# Mutations in a nanobody modelled against a DUF3194 protein

The surface covered by this nanobody (VHH) consisted of one face of a helix, a neighbouring β-strand and a short stretch of loop. It belonged to a DUF3194 domain-containing protein from the TACK group, and the sequence used may be only one domain of that protein. Nothing was measured in the laboratory: all structures and binding effects were computed.

Target: MPNVEEMLKKVQEATINYLMGLVQPKELIDACVSLSFEDGVLNVEVEVSLHETSLKKPTEIAKKVAQYALDLFDNIWREGLERGSLNKDGKKGQENSHNQPPEQ

Starting nanobody: QVQLQESGGGLVQPGGSLRLSCAASGSLADFNTLGWYRQDPGKGRELVALISSRGSTYYAGSVKGRFTISRDNAKNTVYLEMSSLKPEDTAVYYCNAERYPSPGDWSEFWGQGTQVTVSS

A model of the two together, with the target as the first chain:
């Protein structure tokens, strides 16, 4: 199981792909998905800017994207705990590379 | 069936602070996300903040850095701590809980709302 940094990268990439499925390239001015993790919690930032001719609401897209990211992170986190790759506070069981088993 | 009840709204001066509470009649532990929304008269509800079952959060850009969502599963309560309040924050604030334990099994619950008014 990946460490938290790898989980964040995986979640960010999947979340951006999800966002791109909600909009057409012509209508998207800018999109930003930022994830940070501190003290066992994920913080999500989503910014979406759409061309003024778009019939979609940036705030509704941001909600869907944020919920997707939160849900995906929690699922990967739960799988990490069940496999023993993470402890309760989101750290590996020992200070090792990804190729070493966790402590315990 | 879960019932949600907001409290803590009121009148406050610009720059002031309020703490909203949302008490649930049942366990909040099984909800995928809990959230706060707000609504001006005649408009749709706007998402303000979300919190997952693990405590991971999302904030709308207009409130980031000023509002903090939190949850206390032991008390079945969700909080929204609001600081540096502006007149633009005036709205009815609603608590929301969403559950989707499997594909196609979606449910959500809303509170009745609490009024927040920011005025000099």
């Amino acid at each position: 199981m990946p460490n938290v940094e790898e989980m964040l990268k995986k979640v960010q990439e999947a979340t951006i792909n999800y966002l791109m499925g909600l909009v057409q390239p012509k209508e998207l001015i800018d999109a930003c998905v930022s994830l940070s993790f501190e003290d066992g919690v994920l913080n999500v930032e989503v910014e979406v800017s759409l061309h003024e001719t778009s019939l979609k609401k940036p705030t509704e897209i941001a909600k869907k994207v944020a919920q997707y990211a939160l849900d995906l992170f929690d699922n990967i986190w739960r799988e990490g705990l069940e496999r023993g790759s993470l402890n309760k506070d989101g750290k590996k069981g020992q200070e090792n590379s990804h190729n070493q088993p966790p402590e315990q | 069936q879960v019932q949600l009840q907001e409290s803590g709204g009121g009148l406050v001066q610009p720059g002031g602070s309020l703490r909203l509470s949302c008490a649930a009649s049942g366990s909040l532990a099984d909800f995928n996300t809990l959230g706060w929304y707000r609504q001006d008269p005649g408009k749709g509800r706007e998402l303000v903040a979300l919190i997952s079952s693990r405590g991971s959060t999302y904030y709308a850009g207009s409130v980031k850095g000023r509002f903090t969502i939190s949850r206390d599963n032991a008390k079945n309560t969700v909080y929204l701590e609001m600081s540096s309040l502006k007149p633009e924050d005036t709205a009815v604030y609603y608590c929301n809980a969403e559950r989707y334990p499997s594909p196609g099994d979606w449910s959500e619950f809303w509170g009745q709302g609490t009024q927040v008014t920011v005025s000099s």

Residues were numbered sequentially along each chain, not by an antibody scheme. Every mutation was in the nanobody, and each variant was made from, and compared with, the best design so far.

(1) The mutation p.Ser56Asn changed CDR2 of the starting design, which had no reliable pose from which to read contacts. The variant came out far ahead in the prediction and became the best design so far. Asn56 hydrogen-bonded to the backbone of target Leu42 and to Asp74, and packed against Leu42 and Phe73. Its amide probably anchored the loop by bridging the target's strand and helix.

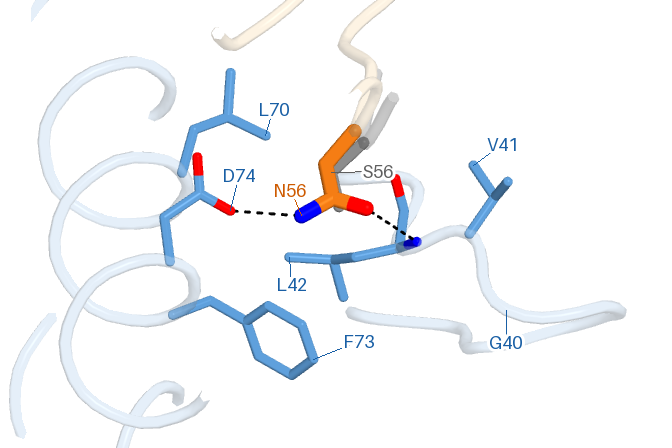
p.Ser56Asn near target Leu42, Phe73 and Asp74, with the old side chain gray, the new one orange and target residues blue. Dashes in these pictures mark polar contacts in a single prediction; a bond that most other predictions lack is treated as absent in the text.

(2) In CDR3, p.Tyr100Asn replaced a residue that packed against and hydrogen-bonded to target Gln67 and Asp71. The change was predicted to be very harmful. No dependable pose remained, perhaps because asparagine, although polar, lacked the ring's reach and packing surface.

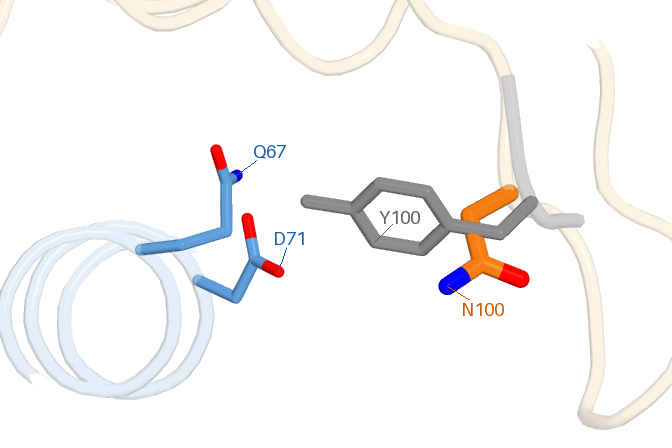
p.Tyr100Asn with target Gln67 and Asp71.

(3) The mutation p.Thr57Ser removed a methyl group from CDR2. Thr57 had paired backbone to backbone with target Leu42 and Val44, and bonded to Asn43 through both backbone and side chain. The variant was expected to reduce affinity sharply. Ser57 kept most of these bonds, but its backbone bond to Asn43 disappeared, as did the bond from nanobody Tyr100 to target Gln67. Threonine's β-branch may have steadied the extended conformation needed for strand pairing.

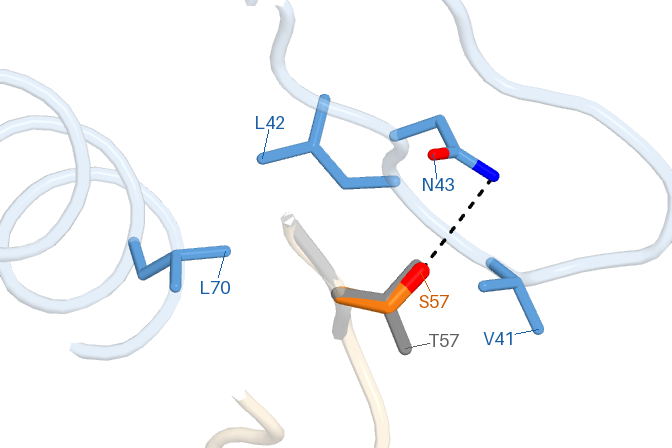
p.Thr57Ser with target Val41, Leu42, Asn43 and Leu70.

(4) With p.Asn56Met, a flexible nonpolar chain replaced the amide that contacted target Leu42, Phe73 and Asp74. This variant fell far behind in the prediction. It could not be placed reliably, suggesting that hydrophobic bulk was no substitute for the compact, polar asparagine.

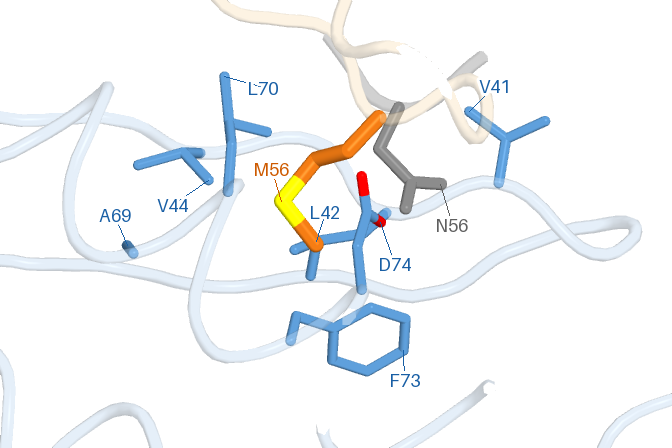
p.Asn56Met, overlaid on the earlier pose, near target Leu42, Phe73 and Asp74.

(5) The CDR2 mutation p.Ser53Arg altered a residue that only grazed target Asp74. It was predicted to be helpful and was carried forward. Arg53 likewise only brushed Asp74, and nanobody Tyr100 lost its hydrogen bond to target Gln67, so the contacts did not explain the gain. Longer-range attraction to the helix's acidic residues was one possibility.

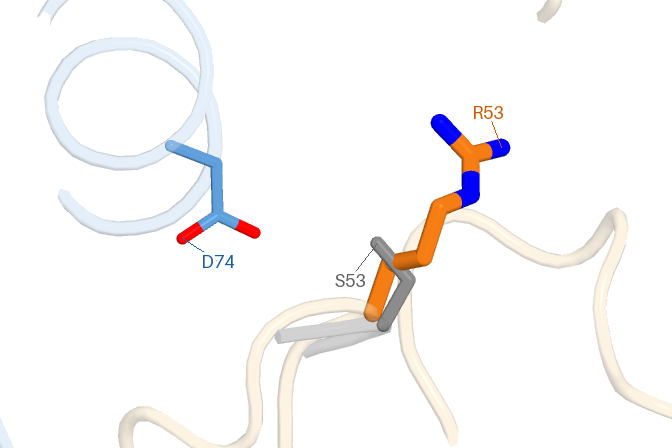
p.Ser53Arg with target Asp74.

(6) The mutation p.Asn56Ser restored the original residue, now alongside Arg53, in place of the asparagine lying against target Leu42, Phe73 and Asp74. Affinity was expected to drop substantially. Ser56 kept both hydrogen bonds and the Leu42 packing but no longer packed on Phe73, and nanobody Lys64 lost a hydrogen bond to target Asn43. Hydrogen bonding alone was apparently insufficient here.

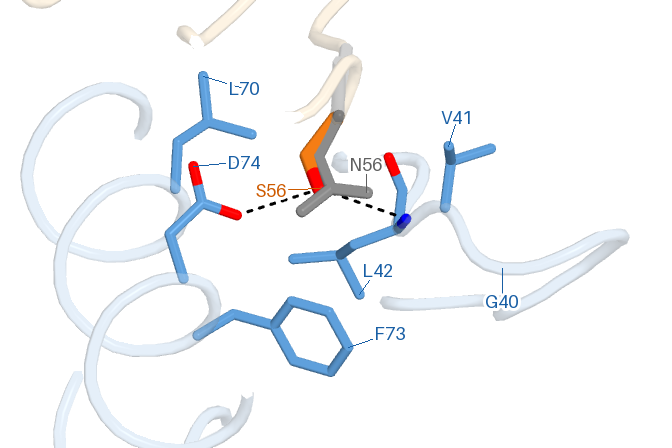
p.Asn56Ser near target Leu42, Phe73 and Asp74.

(7) In CDR2, p.Ser52Thr added a methyl group to a serine that hydrogen-bonded to target Asp74. The prediction put the variant far behind. No trustworthy pose emerged even though a hydroxyl was retained, which suggested little spare room against the helix.

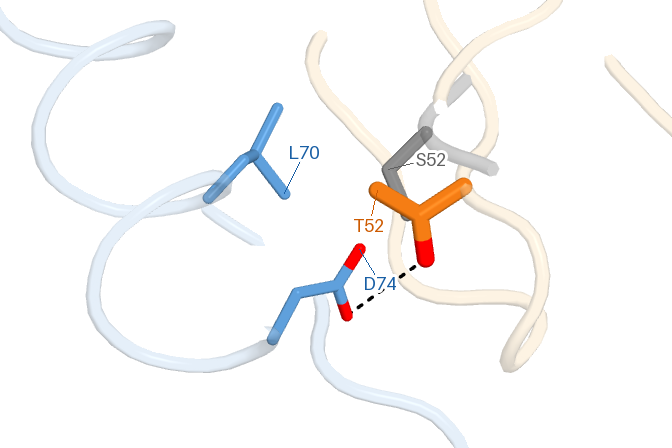
p.Ser52Thr with target Leu70 and Asp74.

(8) The mutation p.Tyr58Thr removed a CDR2 ring that rested on target Val44, Val46 and Ala66. It was predicted to be severely harmful. The complex had no well-defined arrangement, probably because threonine was too short to cover this nonpolar patch between strand and helix.

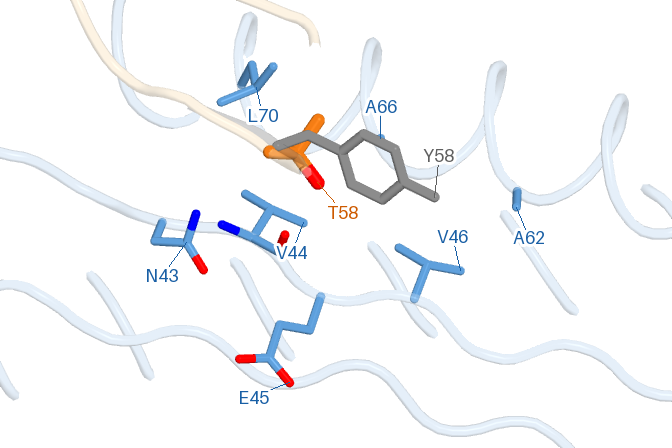
p.Tyr58Thr, overlaid on the earlier pose, near target Val44, Val46 and Ala66.

(9) With p.Ser52Val, a branched hydrocarbon replaced the hydroxyl-bearing side chain bonded to target Asp74. A large loss of affinity was expected. The pose became uncertain; valine presumably brought the same crowding as threonine while offering the carboxylate no partner.

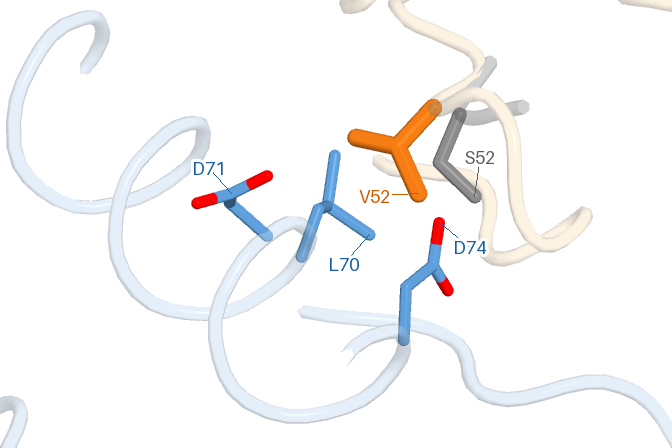
p.Ser52Val, overlaid on the earlier pose, with target Leu70, Asp71 and Asp74.

(10) The CDR2 mutation p.Leu50Met exchanged one nonpolar residue for another where leucine packed on target Leu70. It was predicted to be harmless, with no clear gain, and Leu50 was retained. Met50 packed on target Ala66 and Gln67 instead, apparently trading one helix contact for others of similar value.

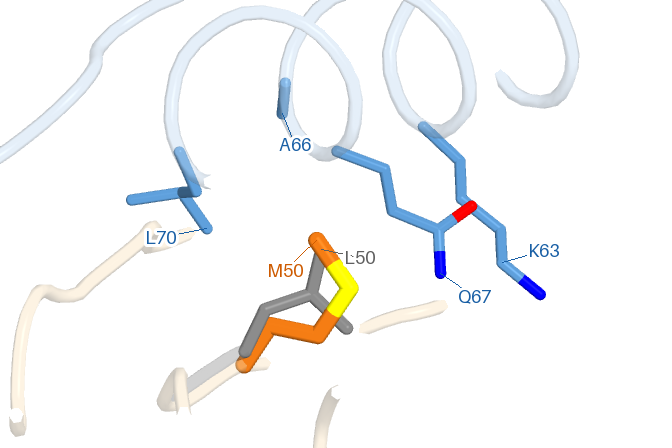
p.Leu50Met near target Ala66, Gln67 and Leu70.

(11) The mutation p.Leu50His put a polar ring in place of the same leucine against target Leu70. This design came out far behind in the prediction. No reliable docking was found, possibly because a rigid imidazole could not settle against the helix as leucine and methionine had.

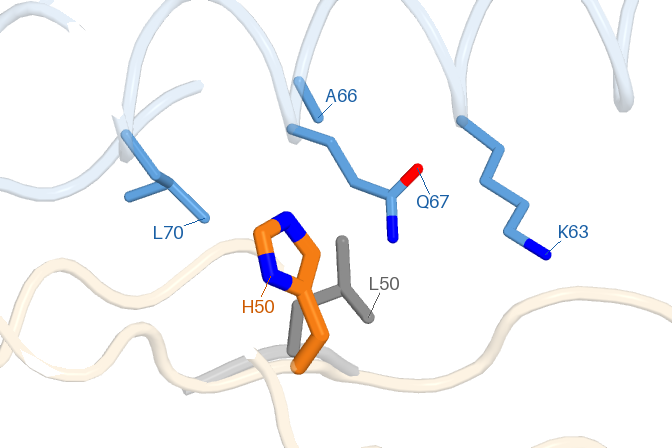
p.Leu50His, overlaid on the earlier pose, near target Ala66, Gln67 and Leu70.

(12) In p.Ser52Ile, the serine bonded to target Asp74 gave way to a larger β-branched residue. The substitution was expected to reduce affinity greatly. The model did not settle on a pose, consistent with a cramped site that needed a hydrogen-bond donor.

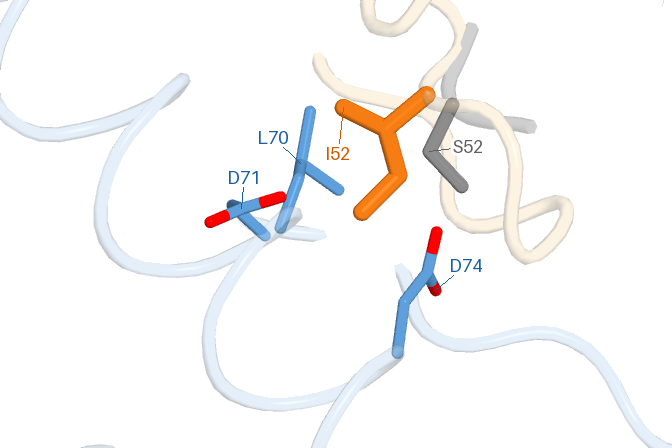
p.Ser52Ile, overlaid on the earlier pose, with target Leu70, Asp71 and Asp74.

(13) The mutation p.Asn56Gly deleted the side chain that contacted target Leu42, Phe73 and Asp74. It was predicted to be harmful, though less so than serine or methionine. Gly56 only skimmed target Val41, Leu42 and Leu70. Nanobody Tyr58 also lost its packing on target Val44, and nanobody Lys64 its bond to target Asn43. Removal of the anchor probably caused the decline, but the contacts did not explain why glycine cost less than serine.

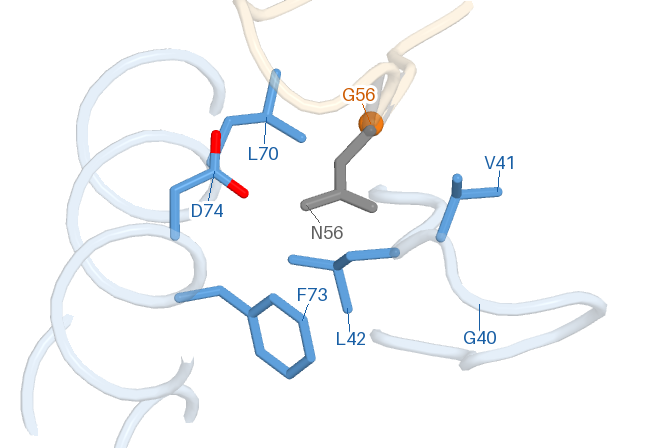
p.Asn56Gly near target Val41, Leu42, Leu70, Phe73 and Asp74.

(14) With p.Ser52Arg, a long cationic side chain replaced the serine bonded to target Asp74. The variant finished far behind in the prediction. It had no credible pose, suggesting that a complementary charge could not make up for excess size.

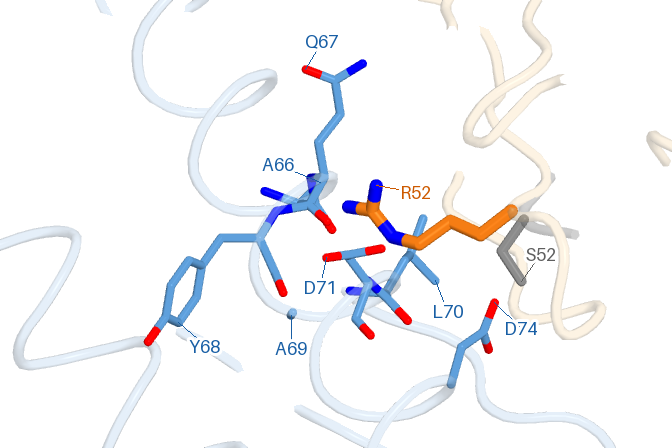
p.Ser52Arg, overlaid on the earlier pose, near target Leu70, Asp71 and Asp74.

(15) The mutation p.Tyr58Ile substituted an aliphatic side chain for the ring on target Val44, Val46 and Ala66. Much lower affinity was predicted. The nanobody could not be positioned with confidence, so the patch seemed to require a particular shape as well as hydrophobicity.

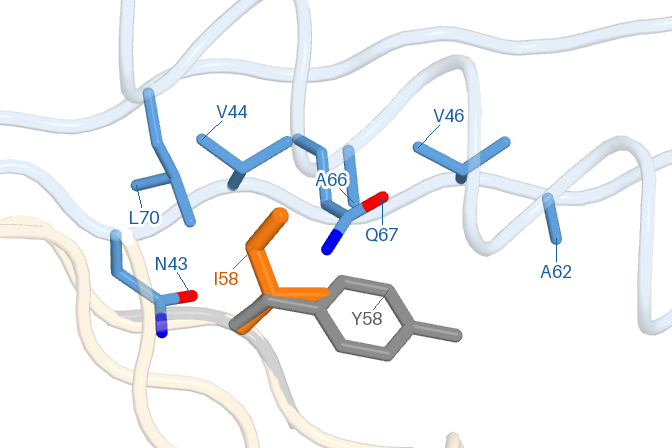
p.Tyr58Ile, overlaid on the earlier pose, near target Val44, Val46 and Ala66.

(16) In CDR2, p.Arg54Gly removed a side chain that hydrogen-bonded to the backbone of target Gly40 and packed on Trp77; the residue's own backbone bonded to target Asp74. The mutation was expected to enhance affinity and joined Asn56 and Arg53 in the best design so far. Gly54 kept only the Asp74 bond, and nanobody Tyr58 stopped packing on target Val44. These losses did not explain the improvement, although glycine may have let the loop turn with less strain.

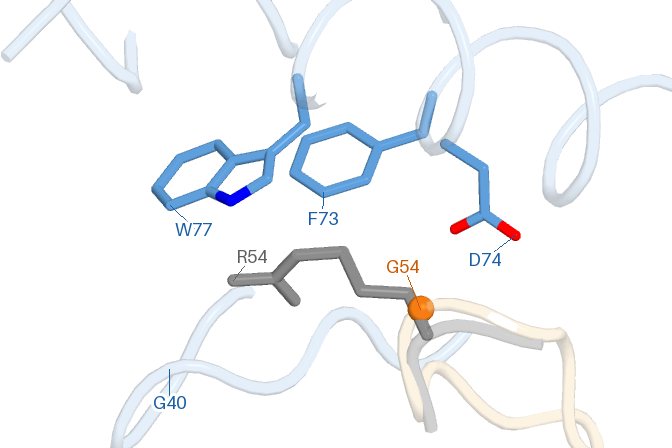
p.Arg54Gly with target Gly40, Phe73, Asp74 and Trp77.

(17) The mutation p.Ser52Val was tested in the Gly54 background, where Ser52 packed on target Leu70 as well as bonding to Asp74. It was predicted to be highly harmful. As before, no stable placement was found, so the nearby glycine had apparently not made the site more tolerant.

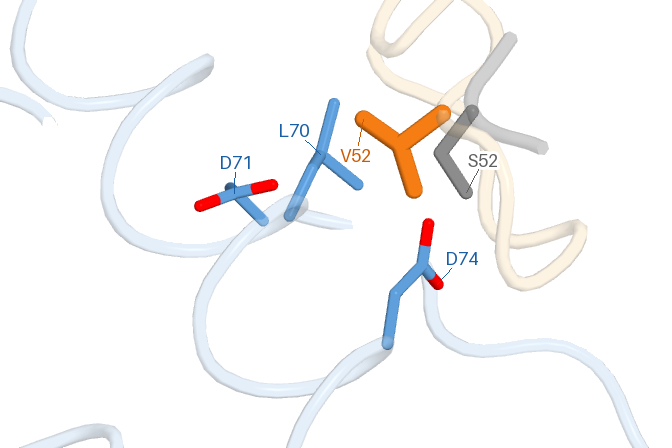
p.Ser52Val in the Gly54 design, overlaid on the earlier pose, with target Leu70, Asp71 and Asp74.

(18) With p.Tyr58Trp, a larger aromatic residue replaced the tyrosine, which now packed on target Val46 and Ala66. The prediction left this variant far behind. Trp58 did support a pose, packing on Val44 and Ala66 but not Val46. The bulkier indole probably fitted the patch less well, although this small shift hardly accounted for so large a decline.

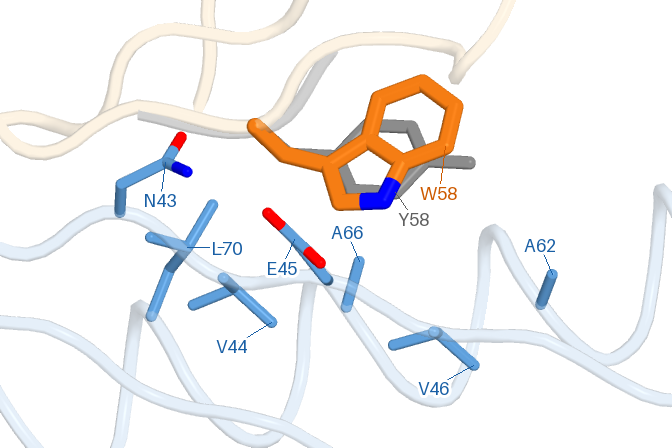
p.Tyr58Trp near target Val44, Val46 and Ala66.

(19) The CDR3 mutation p.Ser102Asp added a negative charge at a position with no persistent target contact. It was predicted to be essentially neutral and was not kept. Asp102 made no lasting contact either, which probably explained the lack of effect.

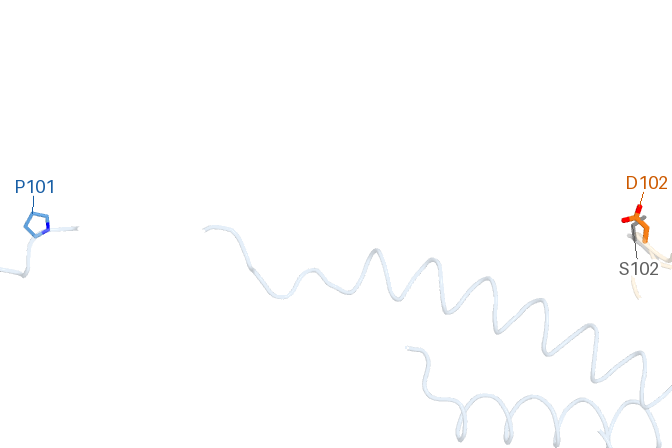
p.Ser102Asp with target Pro101.

The best design overall carried p.Ser53Arg, p.Arg54Gly and p.Ser56Asn. It came out far ahead of the start in the prediction and had a confidently modelled interface.

Final nanobody: QVQLQESGGGLVQPGGSLRLSCAASGSLADFNTLGWYRQDPGKGRELVALISRGGNTYYAGSVKGRFTISRDNAKNTVYLEMSSLKPEDTAVYYCNAERYPSPGDWSEFWGQGTQVTVSS

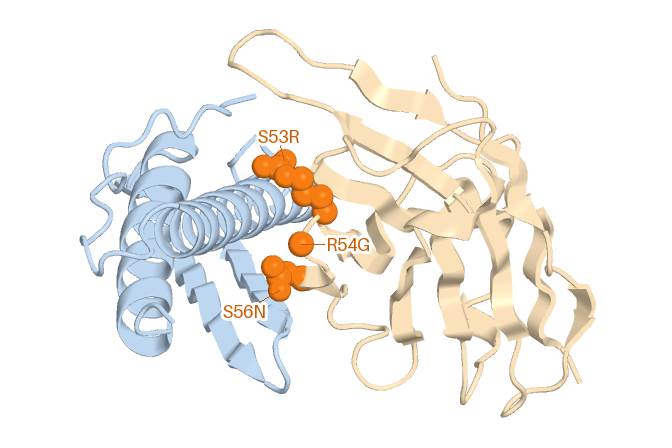
The final complex, with the target pale blue, the nanobody pale orange and the side chains that differ from the start as orange spheres.

The predictions favored a binder whose CDR2 paired with the target strand at Leu42 to Val44 while also gripping the helix. They preferred threonine at nanobody position 57 for the pairing, and asparagine at 56 to join target Leu42, Phe73 and Asp74. Position 52 called for a small serine hydroxyl facing target Asp74, position 58 for tyrosine over target Val46 and Ala66, and position 50 for leucine or methionine against the helix. Tyrosine at 100, beside target Asp71, was preferred to asparagine. Arg53 and Gly54 were also favored, for less clear reasons.

Other modelled contacts were not tested by mutation. Nanobody Tyr37, Leu47 and Glu98 engaged target Lys63, nanobody Thr33 and Glu98 hydrogen-bonded to target Gln67, and nanobody Lys64 formed a salt bridge with target Glu45.

The predictions argued against branching or added bulk at nanobody position 52, histidine at 50, serine at 57, and every replacement tried for Asn56 or Tyr58. Close fit at these positions appeared to matter more than added hydrophobicity or charge.